Q: The target is an N-acetyltransferase from Pseudoalteromonas.

Target sequence: MNRCPSRGLSLRPIGHKDAPAMFAILSQPLVFRFNDYLPPKTKTEVRSMIQADIELLLKGQGVRFAIIHQHQVIGSCGLYNIAQGCAELGFELHPQHWGKGYMQAAIALLLAEYGRYIDKPLTRIQARVMVENHRSINTLTRAGFKPISAQLYSLALPACALDVAEQLNQAS

Starting binder sequence: MSEELLEEMLTLAKYLLDYDAEEAKKYIEEFLKKREEQGKSNEEDSDDSIIKDFLRFMAEKMQ

The predicted pose of the binder on its target:
Amino acid sequence: MNRCPSRGLSLRPIGHKDAPAMFAILSQPLVFRFNDYLPPKTKTEVRSMIQADIELLLKGQGVRFAIIHQHQVIGSCGLYNIAQGCAELGFELHPQHWGKGYMQAAIALLLAEYGRYIDKPLTRIQARVMVENHRSINTLTRAGFKPISAQLYSLALPACALDVAEQLNQAS
Amino acid sequence: MSEELLEEMLTLAKYLLDYDAEEAKKYIEEFLKKREEQGKSNEEDSDDSIIKDFLRFMAEKMQ
């Protein structure tokens, strides 16, 4: 069900054909600077990441969505490391698309759509962000996540995707 | 059954396994035939359930 305002976005599971777009996104300095690791990924590393994502999807143990706007991949978001009803949320967006509410809208779509890809029911989603990553913290807070430690944010499920999208409409 | 569901399965086969449209259509037809042989109902099962079954079918094809 897609009654949430999407801002013209859609999600689909990421695939091998998305590797060039993901490489371009993950190579942006403003994107990888807040991931607190490594130089930017190589093209080979991006392809390996996507293959691992596909393997988890096919097992019902995770999903990475490509975020689509106007027929272009502008970022990704996904659920990983699923244990005891909790999944980790990861997300990134090309910097040219920041400040437009797109990631909050993408999270709302993810909340509405993940269930067909994940075998076990989830009771919460958590995200780990650096304390300096104010953009991501603001996105999480507006999506209804609550801090549970300095770098860890949590959202109880089920969450109403409509409420998340409503907060988006107020974020301009 | 619905055009939207078939298009979703086609998209998944093309993007997950890098199949062209003809290969993807072949595997979708095989999947639907296997469901029929197993007595499953595309009309009674939810789209989410059918997509989960399709993903498991495709995982078996990768082995």

A: All structures and outcomes here are model predictions, untested by experiment.

Q: What's the verdict on I to L at position 51, in the binder's third helix?

A: Unfavourable, with weaker binding predicted. I51 rests against the target's R116, but the leucine design cannot be placed reliably, so contacts offer no explanation. The starting design remains the parent.

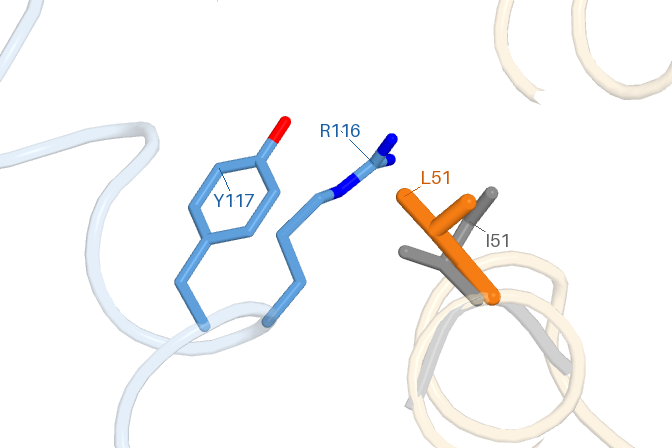
I to L at 51, overlaid on the parent's pose near the target's R116 and Y117, with old side chains gray, new orange and target residues blue. Throughout, dashed lines are the polar contacts of just the one model drawn; only those that persist from model to model count as bonds in the text.

Q: Does L to I at position 16, in the first helix, give the target a stronger partner than the parent?

A: Yes, a much stronger predicted partner. Isoleucine keeps leucine's contacts with the target's I54 and L57 and adds L58, while the binder's Y15 gains a hydrogen bond to the target's R12. Branching nearer the backbone may suit this hydrophobic patch. This becomes the parent.

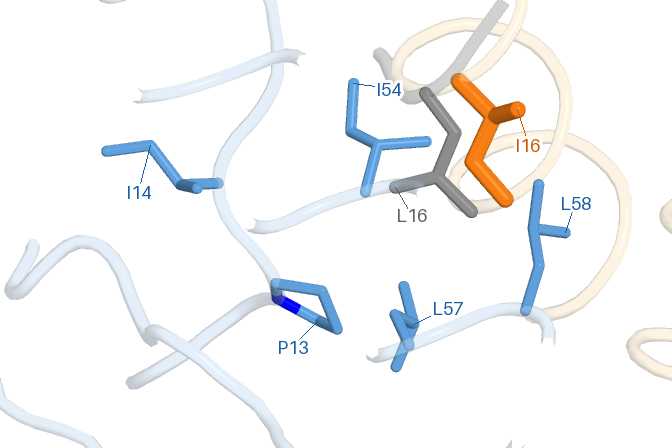
L to I at 16, with the target's I54, L57 and L58.

Q: True or false: with A to L at position 59, in the third helix, the design binds less tightly than the parent.

A: True, far less tightly in the prediction. A59 sits against the target's L58, and with leucine no dependable arrangement emerges. There may be room only for a small side chain.

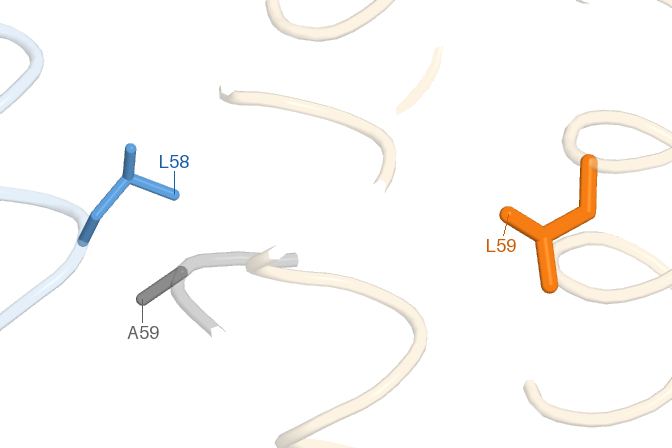
A to L at 59, overlaid on the parent's pose beside the target's L58.

Q: What's the verdict on L to Y at position 12, in the first helix?

A: Unfavourable: predicted binding weakens. Tyrosine keeps leucine's contact with the target's P13 and hydrogen-bonds to its Y117. However, the binder's Y15 and K52 lose hydrogen bonds, and its I16 leaves the target's L57. The ring may unsettle its neighbours.

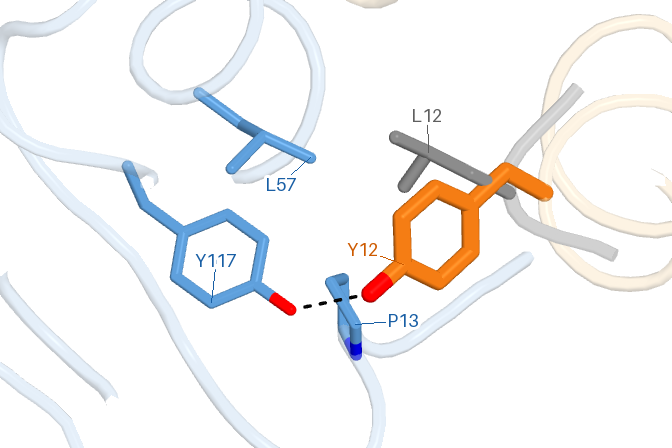
L to Y at 12, with the target's P13, L57 and Y117.

Q: Does I to W at position 51 make a stronger partner?

A: No, a much weaker one is predicted. The parent's I51 lies against the target's R116 and Y117. The tryptophan design's placement is uncertain, perhaps because the double ring is too bulky there.

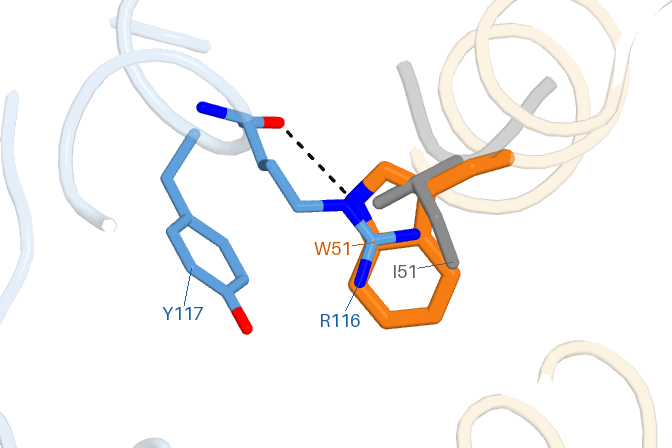
I to W at 51, with the target's R116 and Y117.

Q: True or false: D to E at position 18, in a loop, plus A to E at position 21, in the second helix, loosens binding.

A: False; it is predicted to bind more tightly. Like the aspartate, E18 touches the target's H16 and forms a salt bridge with its R47. Neither residue at 21 makes lasting contact. The binder's Y15 trades its hydrogen bond to the target's R12 for backbone bonds with H16 and K17, and the binder's E8 gains a hydrogen bond to the target's Y117. Neither change can take the credit alone, and both enter the parent.

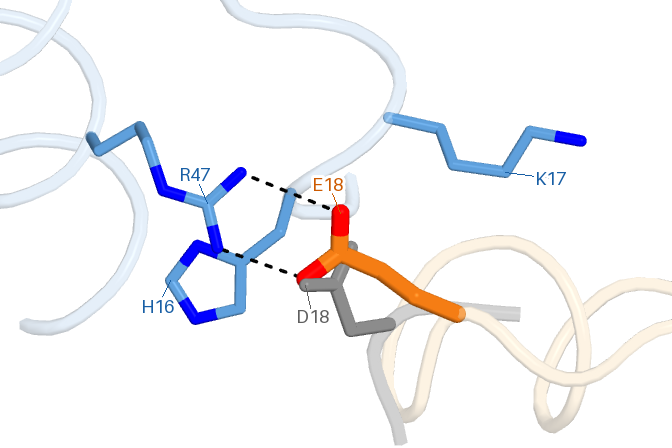
D to E at 18, with the target's H16, K17 and R47.

Q: What's the verdict on I to L at position 51 in this parent?

A: Favourable: predicted binding improves. Here isoleucine touches only the target's R116, whereas leucine also reaches Y117, and the binder's M58 picks up the target's L58. The same change hurt the starting design, so its value apparently depends on the surrounding residues. L51 is carried forward.

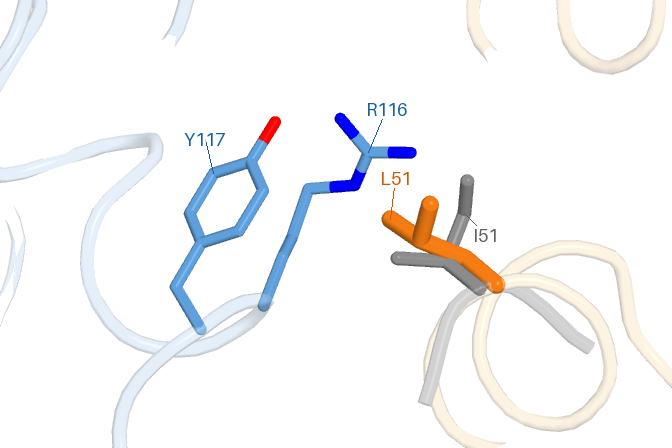
I to L at 51, with the target's R116 and Y117.

Q: Does Y to D at position 15, in the first helix, make a stronger partner?

A: No, a weaker one in the prediction. Y15 lies against the target's R12, K17 and D18, with backbone hydrogen bonds to H16 and K17. Aspartate touches only K17, and its new salt bridge there seemingly cannot replace the ring's broad contact and those bonds.

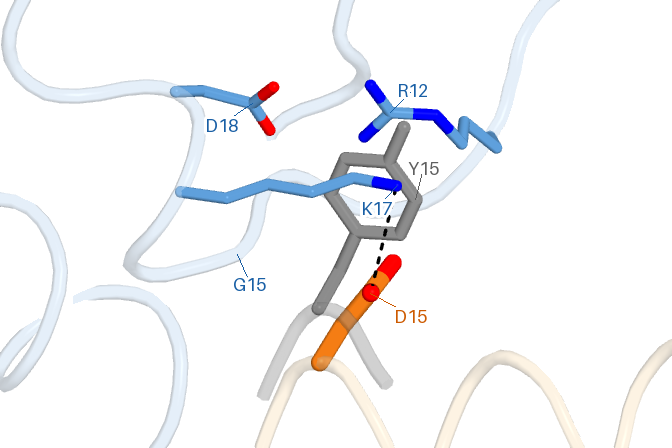
Y to D at 15, with the target's R12, K17 and D18.

Q: True or false: Y to L at position 15 loosens binding.

A: True, and the predicted loss is large. Leucine touches only the target's G15, giving up tyrosine's contacts and backbone bonds. The binder's L55 and M58 also leave the target's L58. Hydrophobicity alone seems insufficient on this charged surface.

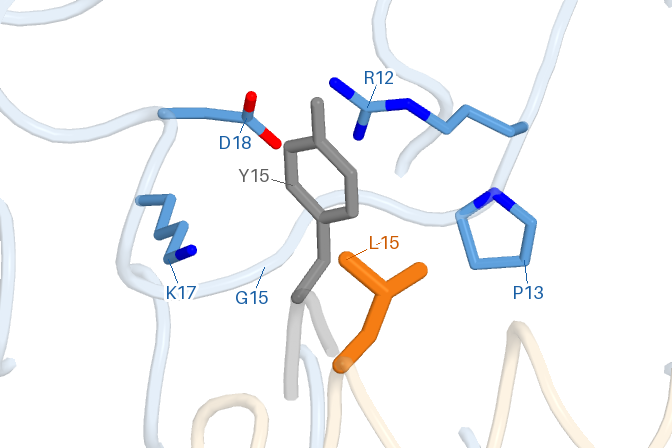
Y to L at 15, with the target's R12, G15, K17 and D18.

Q: What's the verdict on A to L at position 59 in the current parent?

A: Strongly unfavourable, with much weaker binding predicted. Alanine still meets the target's L58, and leucine again leaves the complex uncertain, consistent with a tight space.

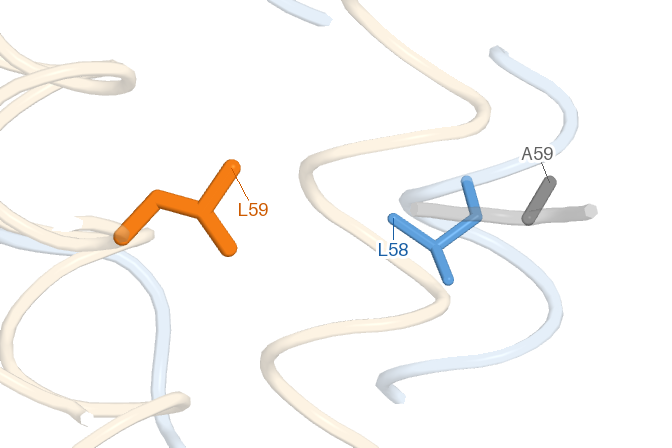
A to L at 59, overlaid on the parent's pose next to the target's L58.

Q: Does A to G at position 24, in the second helix, make a stronger partner?

A: No, a roughly equivalent one is predicted. Neither residue has lasting contact with the target. Glycine tends to destabilise helices, but no cost is evident here. The parent keeps alanine.

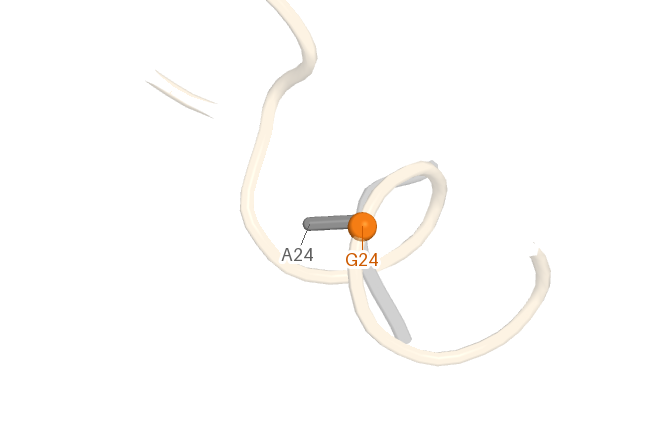
A to G at 24, with no target residue near enough to draw.

Q: True or false: I to W at position 16 loosens binding.

A: True; predicted binding falls sharply. In this parent I16 nestles against the target's I54, while the tryptophan design has no trustworthy placement. The patch probably needs something more compact.

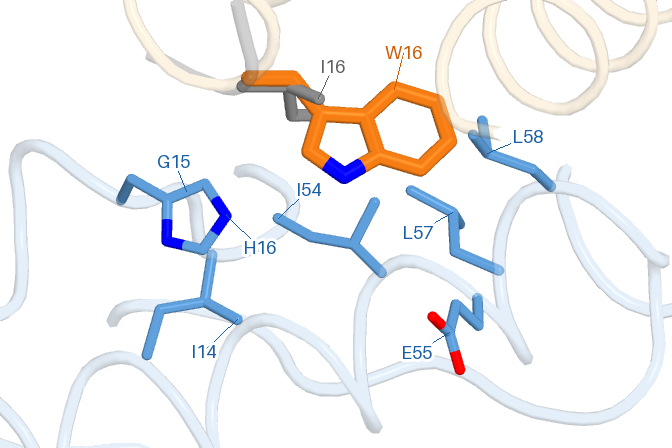
I to W at 16, overlaid on the parent's pose near the target's I54, L57 and L58.

Q: What's the verdict on K to E at position 14, in the first helix, with E to K at position 44, in a loop?

A: Neutral. Predicted binding is about unchanged. K14 only grazes the target's K17, whereas E14 forms a salt bridge with it; position 44 stays clear of the target either way. Water may compete for so peripheral a charge pair. Neither change is kept.

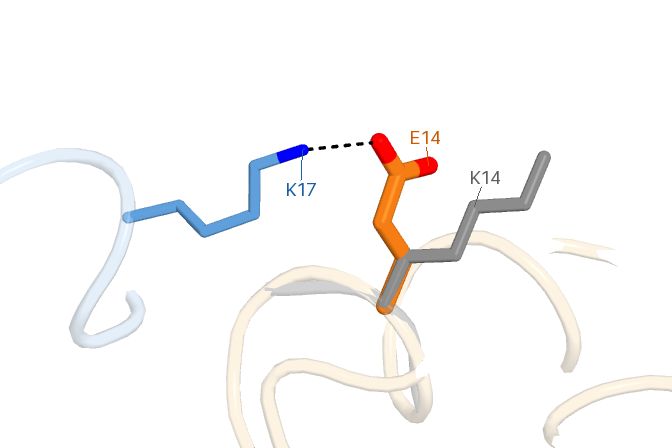
K to E at 14, with the target's K17.

Q: Does E to K at position 18 make a stronger partner?

A: No, a far weaker predicted partner. Lysine still touches the target's H16 but loses glutamate's contact with K17 and salt bridge with R47. Those positive residues probably repel it.

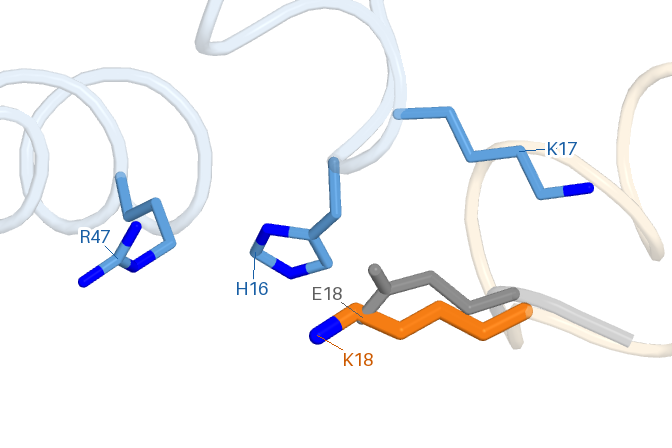
E to K at 18, with the target's H16, K17 and R47.

Q: True or false: L to Y at position 55, in the third helix, loosens binding.

A: True, by a wide predicted margin. Tyrosine retains leucine's contacts with the target's L57 and L58 and adds Y117. But the binder's L51 loses that same Y117, and its Y15 loses the backbone bond to the target's K17. The larger ring may displace better interactions.

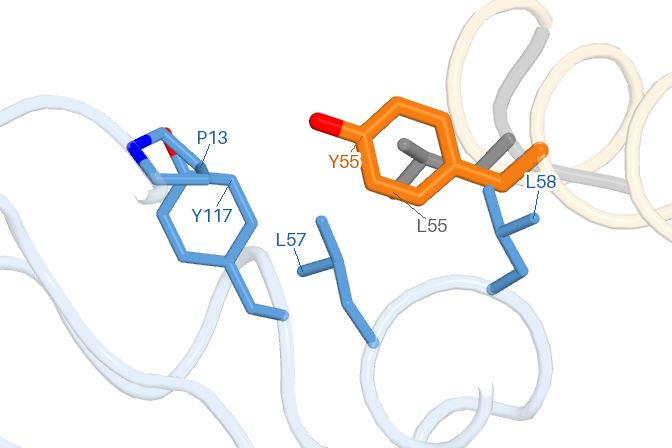
L to Y at 55, with the target's L57, L58 and Y117.

Q: What's the verdict on R to Y at position 35, in the second helix, with A to L at position 59?

A: Strongly unfavourable for predicted binding. In the parent, R35 makes no lasting contact and A59 meets the target's L58; the new complex is too uncertain to read. Leucine at 59 is damaging by itself, so it is the likely cause.

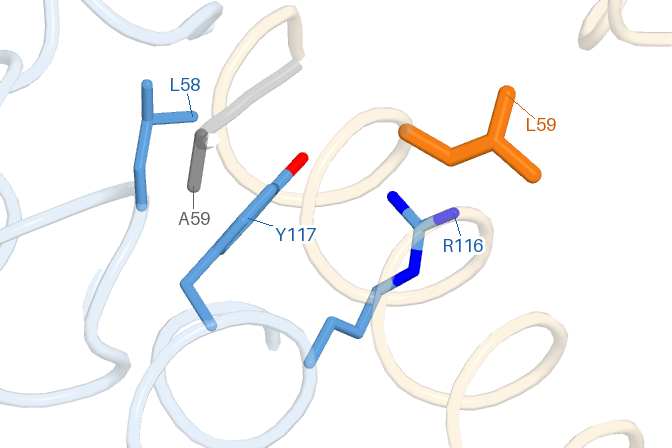
A to L at 59, overlaid on the parent's pose with the target's L58, R116 and Y117.

Q: Does I to R at position 16 make a stronger partner?

A: No, a much weaker one is expected, with no reliable placement. Replacing isoleucine beside the target's I54 would put a long, charged side chain on a hydrophobic patch, plausibly a poor match.

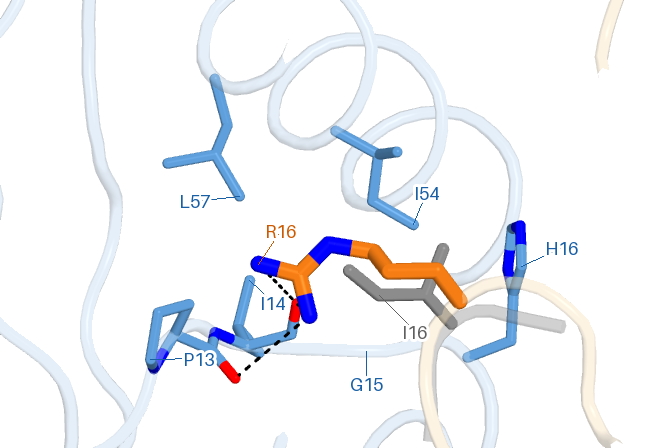
I to R at 16, overlaid on the parent's pose near the target's I54 and L57.

Q: True or false: K to E at position 14, plus K to R at position 33 in the second helix, loosens binding.

A: False; predicted binding is roughly equal. E14 again turns a glancing contact with the target's K17 into a salt bridge without evident benefit, and neither residue at 33 engages the target. The parent stays.

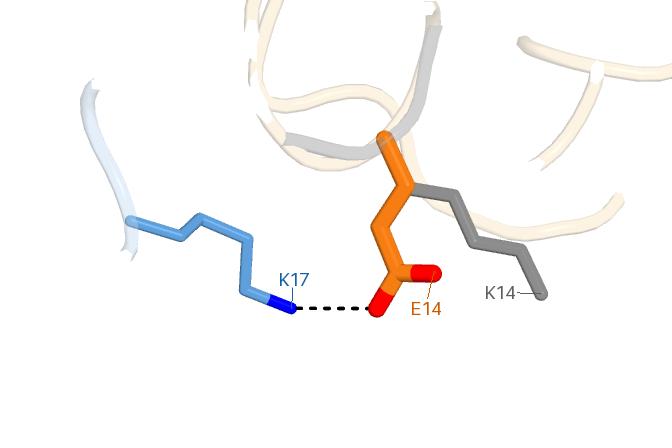
K to E at 14, beside the target's K17.

Q: Which design is best overall?

A: The one carrying L to I at 16, D to E at 18, A to E at 21 and I to L at 51. It is predicted to bind far better than the start, with a confidently modelled interface.

Final binder sequence: MSEELLEEMLTLAKYILEYDEEEAKKYIEEFLKKREEQGKSNEEDSDDSILKDFLRFMAEKMQ

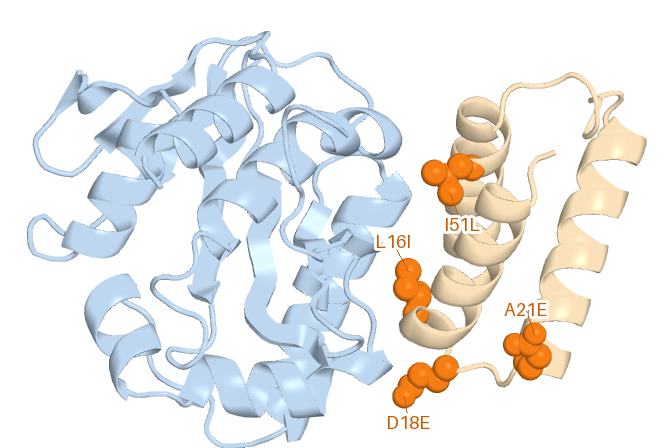
The final complex, with the target pale blue, the binder pale orange and changed side chains as orange spheres.

Q: What does this target want from a binder?

A: The predictions favor compact hydrophobic side chains against the target's I54, L57 and L58: the binder's I16, L55 and small A59, flanked by M58 and M62. The binder's L12 covers the target's P13, and its L51, given the other retained changes, rests on R116 and Y117.

On the polar side, they favor tyrosine at 15, spanning the target's R12, K17 and D18, and an acidic residue at 18 facing R47. The binder's E8 and D48 pair with the target's R116, and its K52 with D119, though these go unvaried.

They disfavor bulkier residues at 12, 16, 51, 55 and 59, positive charge at 16 or 18, and aspartate or leucine at 15. An added contact is worth little if established ones are lost with it.